Student: The target is LSU ribosomal protein L18AE, with this sequence: MPHPTGPTDPNTEALIKAMKKKKEKFYLNLARHLAKSARSKVPVNVTKIGKFANNEPVAVPGKVLGSGEIKKPVVVYALSFSKSARRKITASGGKCLPLQDVDKKARIMI

The starting minibinder is: HHHHGSEEARRERLQEIAGEMEYVASVMKDPPGKALEDIAEALYSGDEEEARRKIRETMREHGQDDPQSFRLLRRLMREYMRVAAQ

Tutor: All the structures and binding outcomes here are computer predictions, not measurements.

Student: What does Glu22Tyr + Glu41Asp do to the binder in the first round?

Tutor: It is expected to hurt badly, leaving no reliable bound structure. Originally, Glu22 hydrogen-bonds to the target's Ser82 and Gly66 backbone, while Glu41 hydrogen-bonds to its Ser84 and forms a salt bridge with its Arg87. Tyrosine may be too bulky or aspartate too short, but the pair doesn't tell us which.

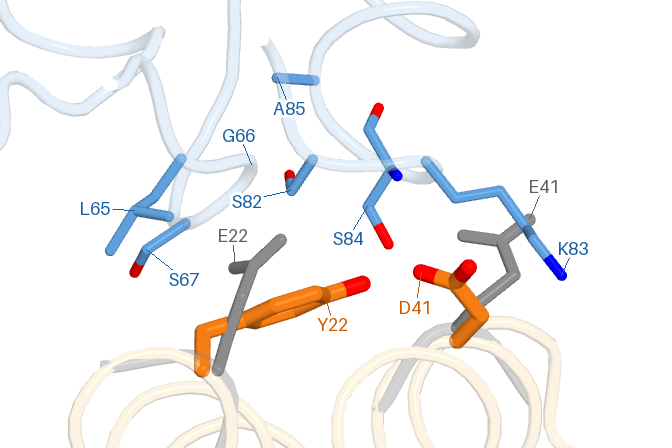
Glu22Tyr + Glu41Asp near target Gly66, Ser82 and Ser84, with old side chains gray, new ones orange and target residues blue. In every panel, a dashed line is a polar contact in that particular model; a bond that most other predictions lack is treated as absent in the text.

Student: What about Tyr44Arg?

Tutor: That is expected to hurt severely. Tyr44 rests against target Gly66, Ser67 and Ser84, and with arginine the binder cannot be placed with confidence. A flat ring probably suits these small residues better than a flexible cation does.

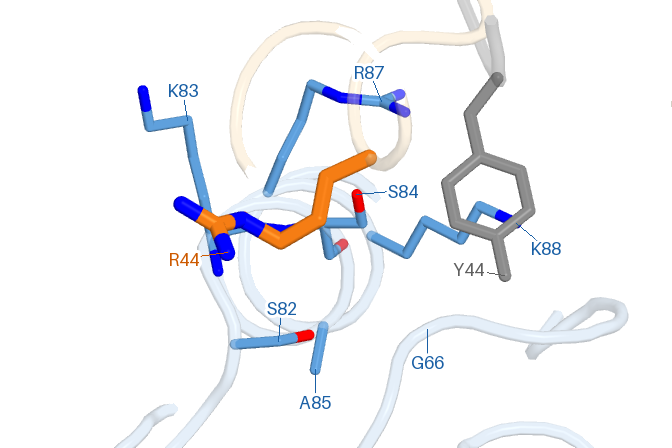
Tyr44Arg beside target Gly66, Ser84 and Arg87.

Student: And Glu41Gln?

Tutor: It should hurt a great deal, and no dependable complex emerges. Glutamine keeps glutamate's length and can still hydrogen-bond, but it is neutral. That suggests the salt bridge to target Arg87 matters.

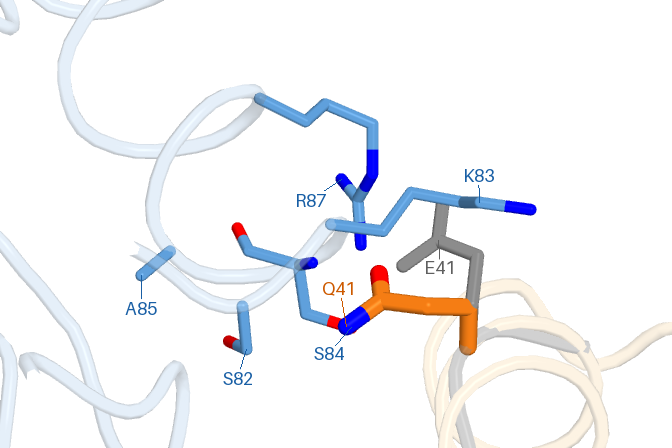
Glu41Gln with target Lys83, Ser84 and Arg87.

Student: How does Glu41Trp + Ser45Ala fare?

Tutor: The pair is expected to hurt heavily, with the binding mode unresolved. Tryptophan removes the charge facing target Arg87, which Ser45 only grazes. The previous round makes position 41 the likelier cause, though alanine is not tested alone.

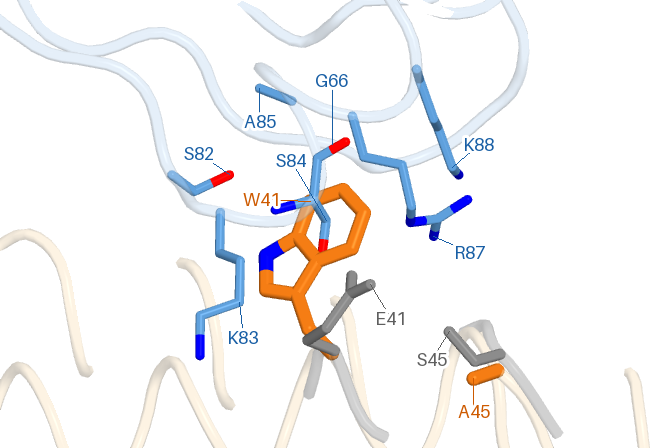
Glu41Trp + Ser45Ala near target Ser84, Arg87 and Lys88.

Student: What happens with Val27Tyr?

Tutor: It is expected to make little difference, so the starting sequence remains the working design. Valine has no lasting target contact, whereas tyrosine leans on target Pro43. An added contact need not improve predicted binding.

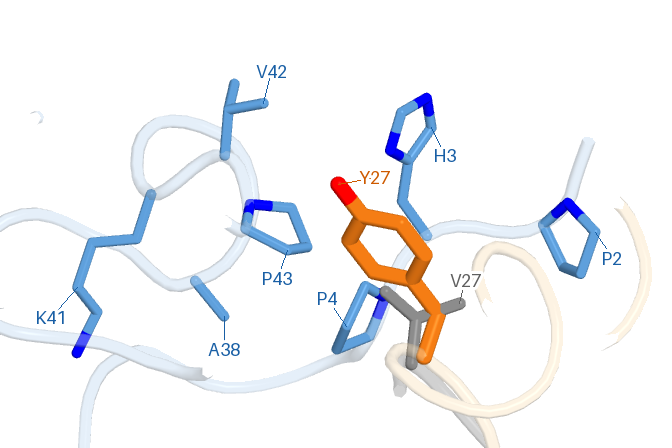
Val27Tyr beside target Lys41, Val42 and Pro43.

Student: And Glu41Ser?

Tutor: This is predicted to hurt sharply, with no credible placement on the target. Serine is neutral and probably too short to replace glutamate's contacts with target Lys83, Ser84 and Arg87.

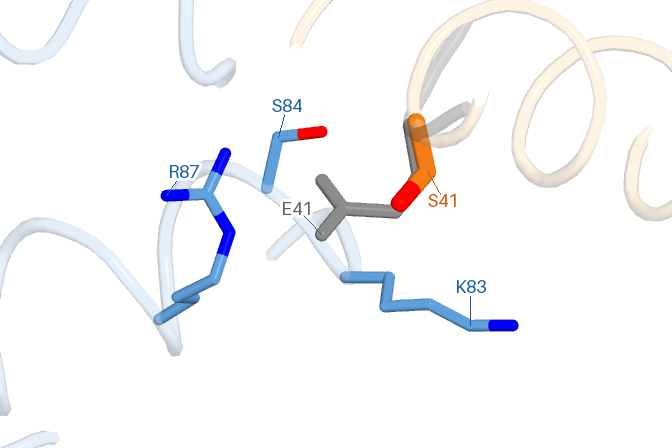
Glu41Ser facing target Lys83, Ser84 and Arg87.

Student: What comes of Glu22Gln + Ser26Asp?

Tutor: Together they are expected to hurt greatly, and the new contacts cannot be read reliably. Both original residues touch target Leu65. Glutamine might upset Glu22's hydrogen bonds, or aspartate might put a charge against that oily leucine.

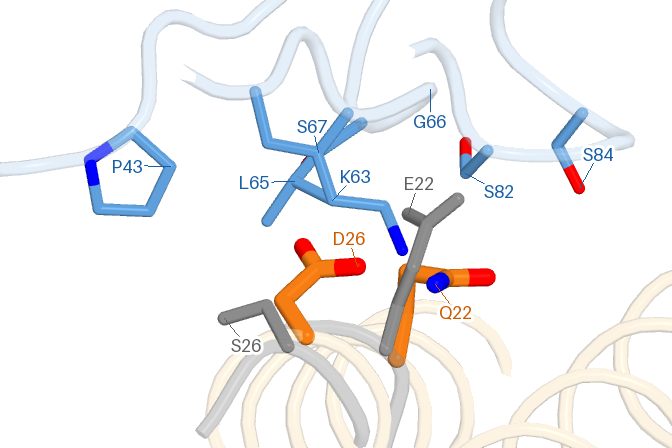
Glu22Gln + Ser26Asp around target Leu65, Gly66 and Ser82.

Student: What does Leu72Met do?

Tutor: Predicted binding stays about level, and the substitution is not kept. Neither hydrophobic side chain makes steady contact with the target, which may explain the indifference.

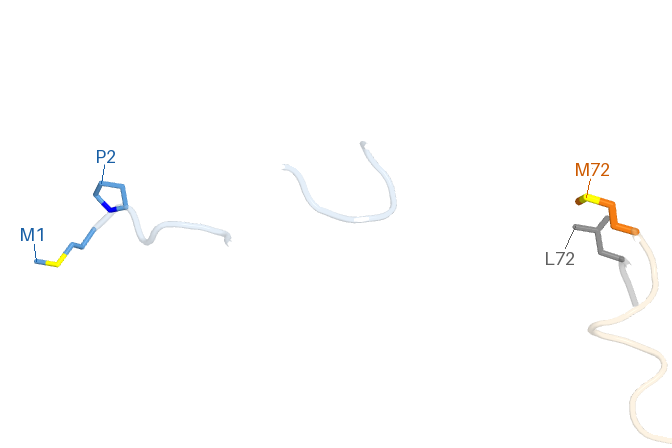
Leu72Met with target Met1 and Pro2.

Student: How about Tyr23Thr?

Tutor: Expect it to hurt badly. The tyrosine lies against target Pro43, and with threonine the complex becomes uncertain. Aromatic rings stack well on proline, and a short, branched side chain probably cannot cover the same surface.

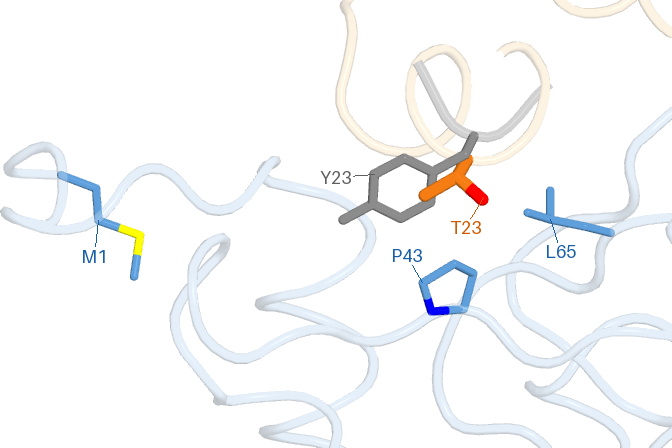
Tyr23Thr near target Pro43 and Leu65.

Student: And Ser45Gln?

Tutor: This one is expected to help, and it enters the working design. Where serine only brushes target Arg87, glutamine settles against it. The extra length plausibly lets a polar side chain lie along the arginine.

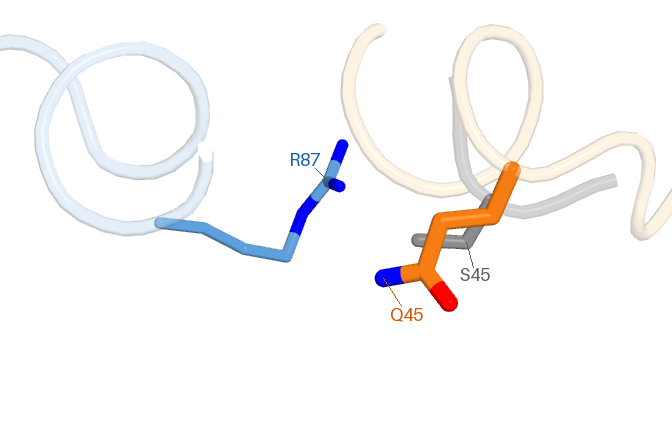
Ser45Gln beside target Arg87.

Student: With Gln45 in place, what does Glu37Gln do?

Tutor: It is expected to hurt severely, yielding no trustworthy complex. Glu37 forms a salt bridge with target Lys63, hydrogen-bonds to the target's Lys83 backbone and touches its Ser82. Since glutamine is nearly the same shape, the lost charge is the likely cause.

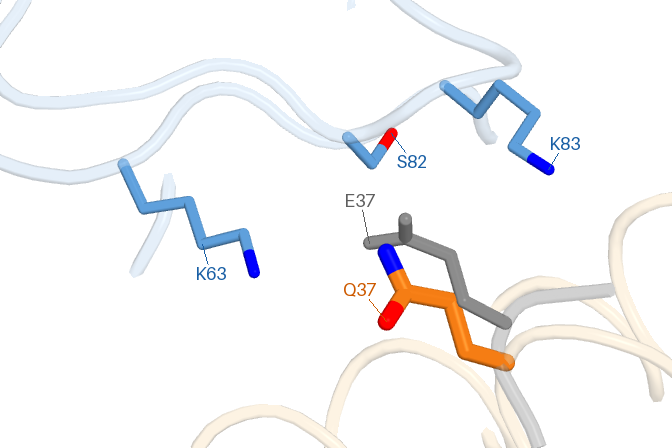
Glu37Gln among target Lys63, Ser82 and Lys83.

Student: What about Glu22Thr?

Tutor: That should hurt a lot, and the binder's position is left in doubt. Threonine probably cannot span the target's Gly66 backbone and Ser82 as glutamate does. Made alone, this substitution points to Glu22 mattering in itself.

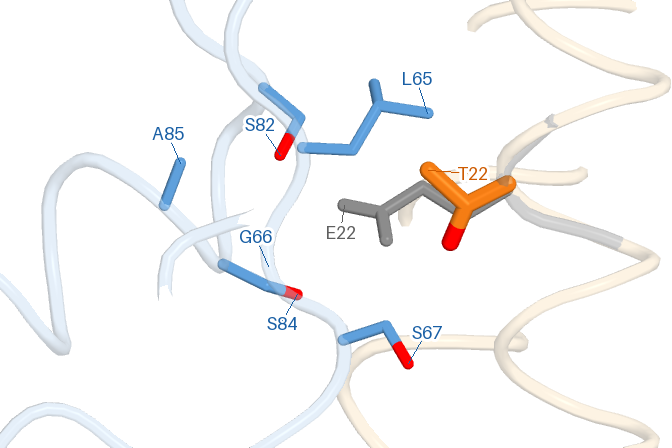
Glu22Thr near target Leu65, Gly66 and Ser82.

Student: How does the round with Glu37Tyr + Tyr44Trp go?

Tutor: The combination is expected to hurt heavily, with no convincing bound arrangement. Tyrosine cannot keep the salt bridge to target Lys63. Tryptophan is larger than Tyr44, which in the working design hydrogen-bonds to the target's Ser67 backbone. Losing Glu37 could suffice, so tryptophan's own effect is unknown.

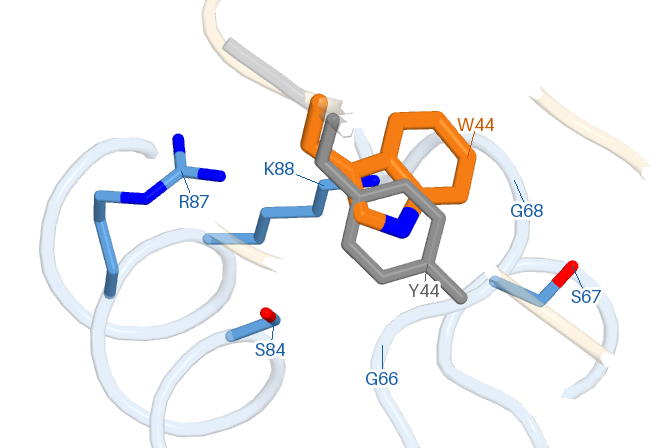
Tyr44Trp beside target Gly66, Ser67 and Ser84.

Student: And Val27Gln + Ile39Val?

Tutor: They are expected to help greatly, and both join the working design. Unlike valine, Gln27 reaches the target, hydrogen-bonding to its Lys41 backbone. Position 39 has no steady target contact before or after. Binder Lys34 also stops sitting close to target Lys83, which may ease repulsion. The new bond is an appealing explanation, but neither substitution is tested alone.

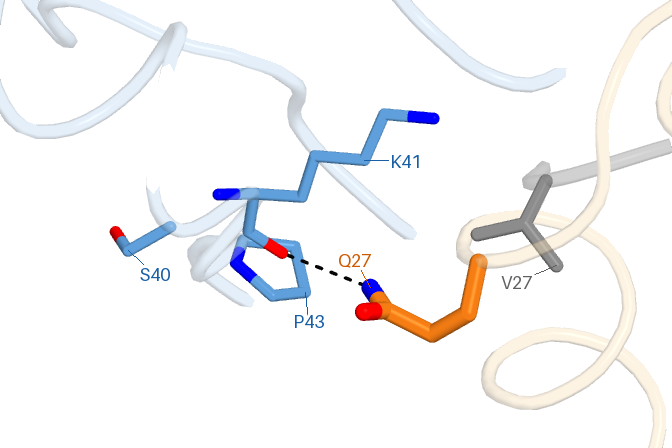
Val27Gln with target Ser40, Lys41 and Pro43.

Student: What follows from Ala18Leu + Gln45Ser?

Tutor: That pair is predicted to hurt sharply, and no clear complex results. Ala18 has no persistent target contact, and Gln45 by now only skims target Arg87, so the contacts don't explain so large a drop. Serine reverses an earlier gain, and leucine might add crowding.

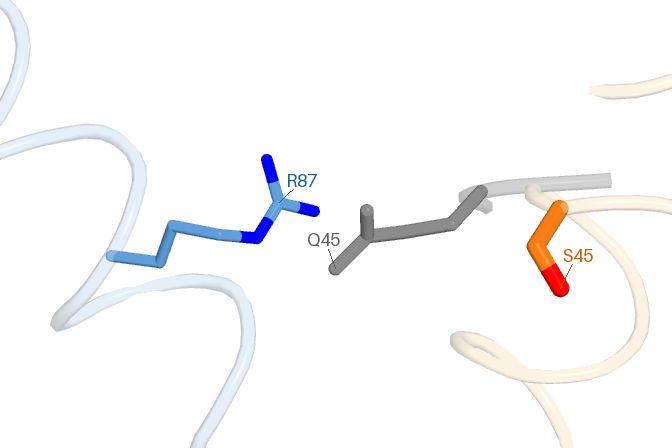
Gln45Ser next to target Arg87.

Student: What about Ala40Val?

Tutor: It is expected to help, and the working design takes it on. Both side chains make only marginal contact with target Ser84. Elsewhere, binder Glu22 gains a hydrogen bond to the target's Ser67 backbone, while binder Tyr23 loses a contact with target Leu65. Valine may act indirectly, by adjusting how the helices sit.

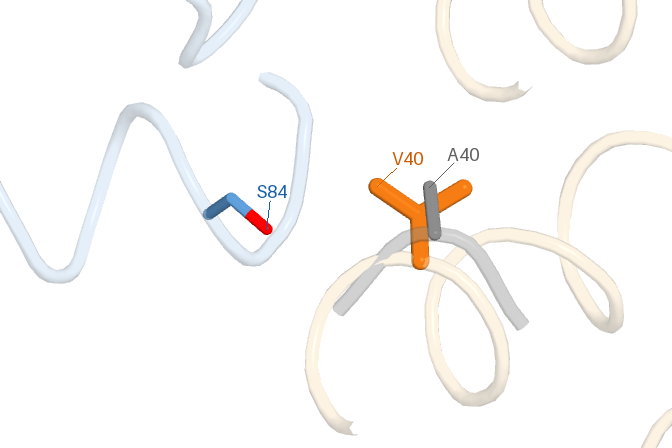
Ala40Val near target Ser84.

Student: And Ser26Leu?

Tutor: It is expected to hurt badly. Serine sits against target Leu65, whereas leucine meets target Pro43 and Lys63 instead. Binder Gln15 gains a hydrogen bond to target Lys88, and binder Gln27 presses on target Lys41, but Glu22 loses its bond to the target's Ser67 backbone. The added bulk may push the binder out of a better fit.

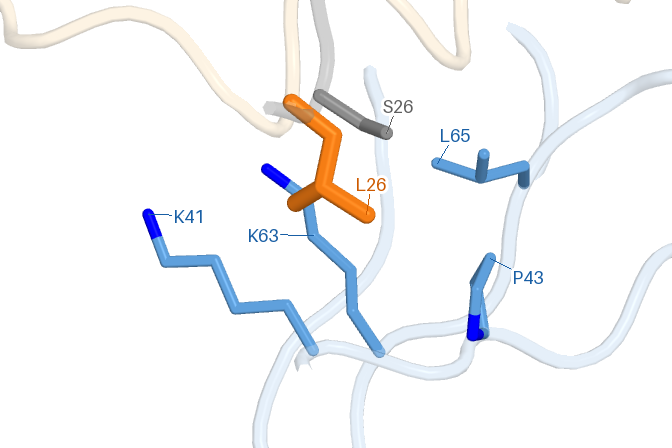
Ser26Leu among target Pro43, Lys63 and Leu65.

Student: What does Glu22His do?

Tutor: It should hurt severely, leaving no reliable placement. Glu22 now hydrogen-bonds to target Ser82 and the backbone of target Gly66 and Ser67. A mostly neutral ring probably cannot reproduce what the two carboxylate oxygens do there.

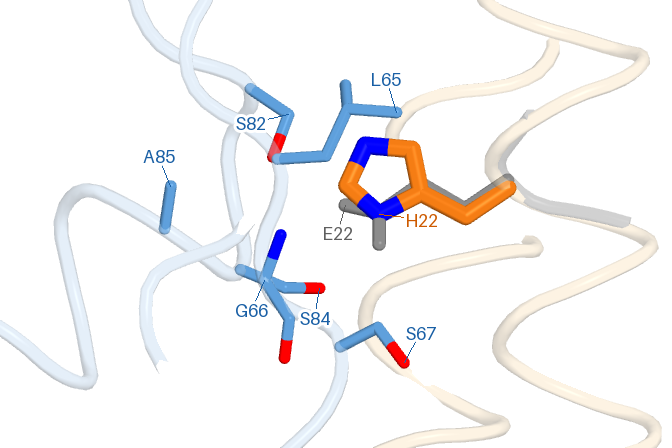
Glu22His beside target Gly66, Ser67 and Ser82.

Student: Which design comes out best overall?

Tutor: The one carrying Val27Gln + Ile39Val + Ala40Val + Ser45Gln. It is predicted to bind far better than the start, with a confidently modelled interface.

Its sequence is: HHHHGSEEARRERLQEIAGEMEYVASQMKDPPGKALEDVVEALYQGDEEEARRKIRETMREHGQDDPQSFRLLRRLMREYMRVAAQ

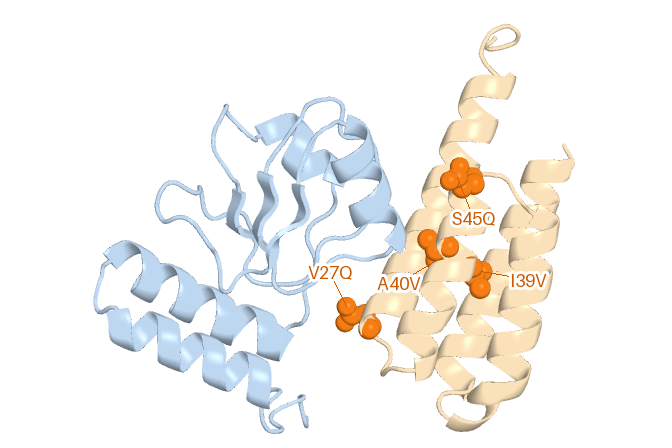
The whole final complex, with the target pale blue, the binder pale orange and side chains that differ from the start as orange spheres.

Student: So what does this target want from a binder?

Tutor: The predictions favor glutamates that combine reach with negative charge. On the binder's first helix, Glu22 bonds to the target's Gly66 and Ser67 backbone and its Ser82. On the second, Glu37 pairs with target Lys63 and Glu41 with target Arg87. Binder Asp38 pairs with target Lys83, though it is never varied.

Around these, they favor binder Tyr23 against target Pro43, binder Tyr44 over target Gly66 and Ser84, and a small serine at 26 beside target Leu65. Glutamine at 45 and valine at 40 are each expected to help, as is glutamine at 27 together with valine at 39. They argue against neutralizing or shortening the three glutamates, shrinking Tyr23, putting a positive charge at 44 or adding bulk at 26.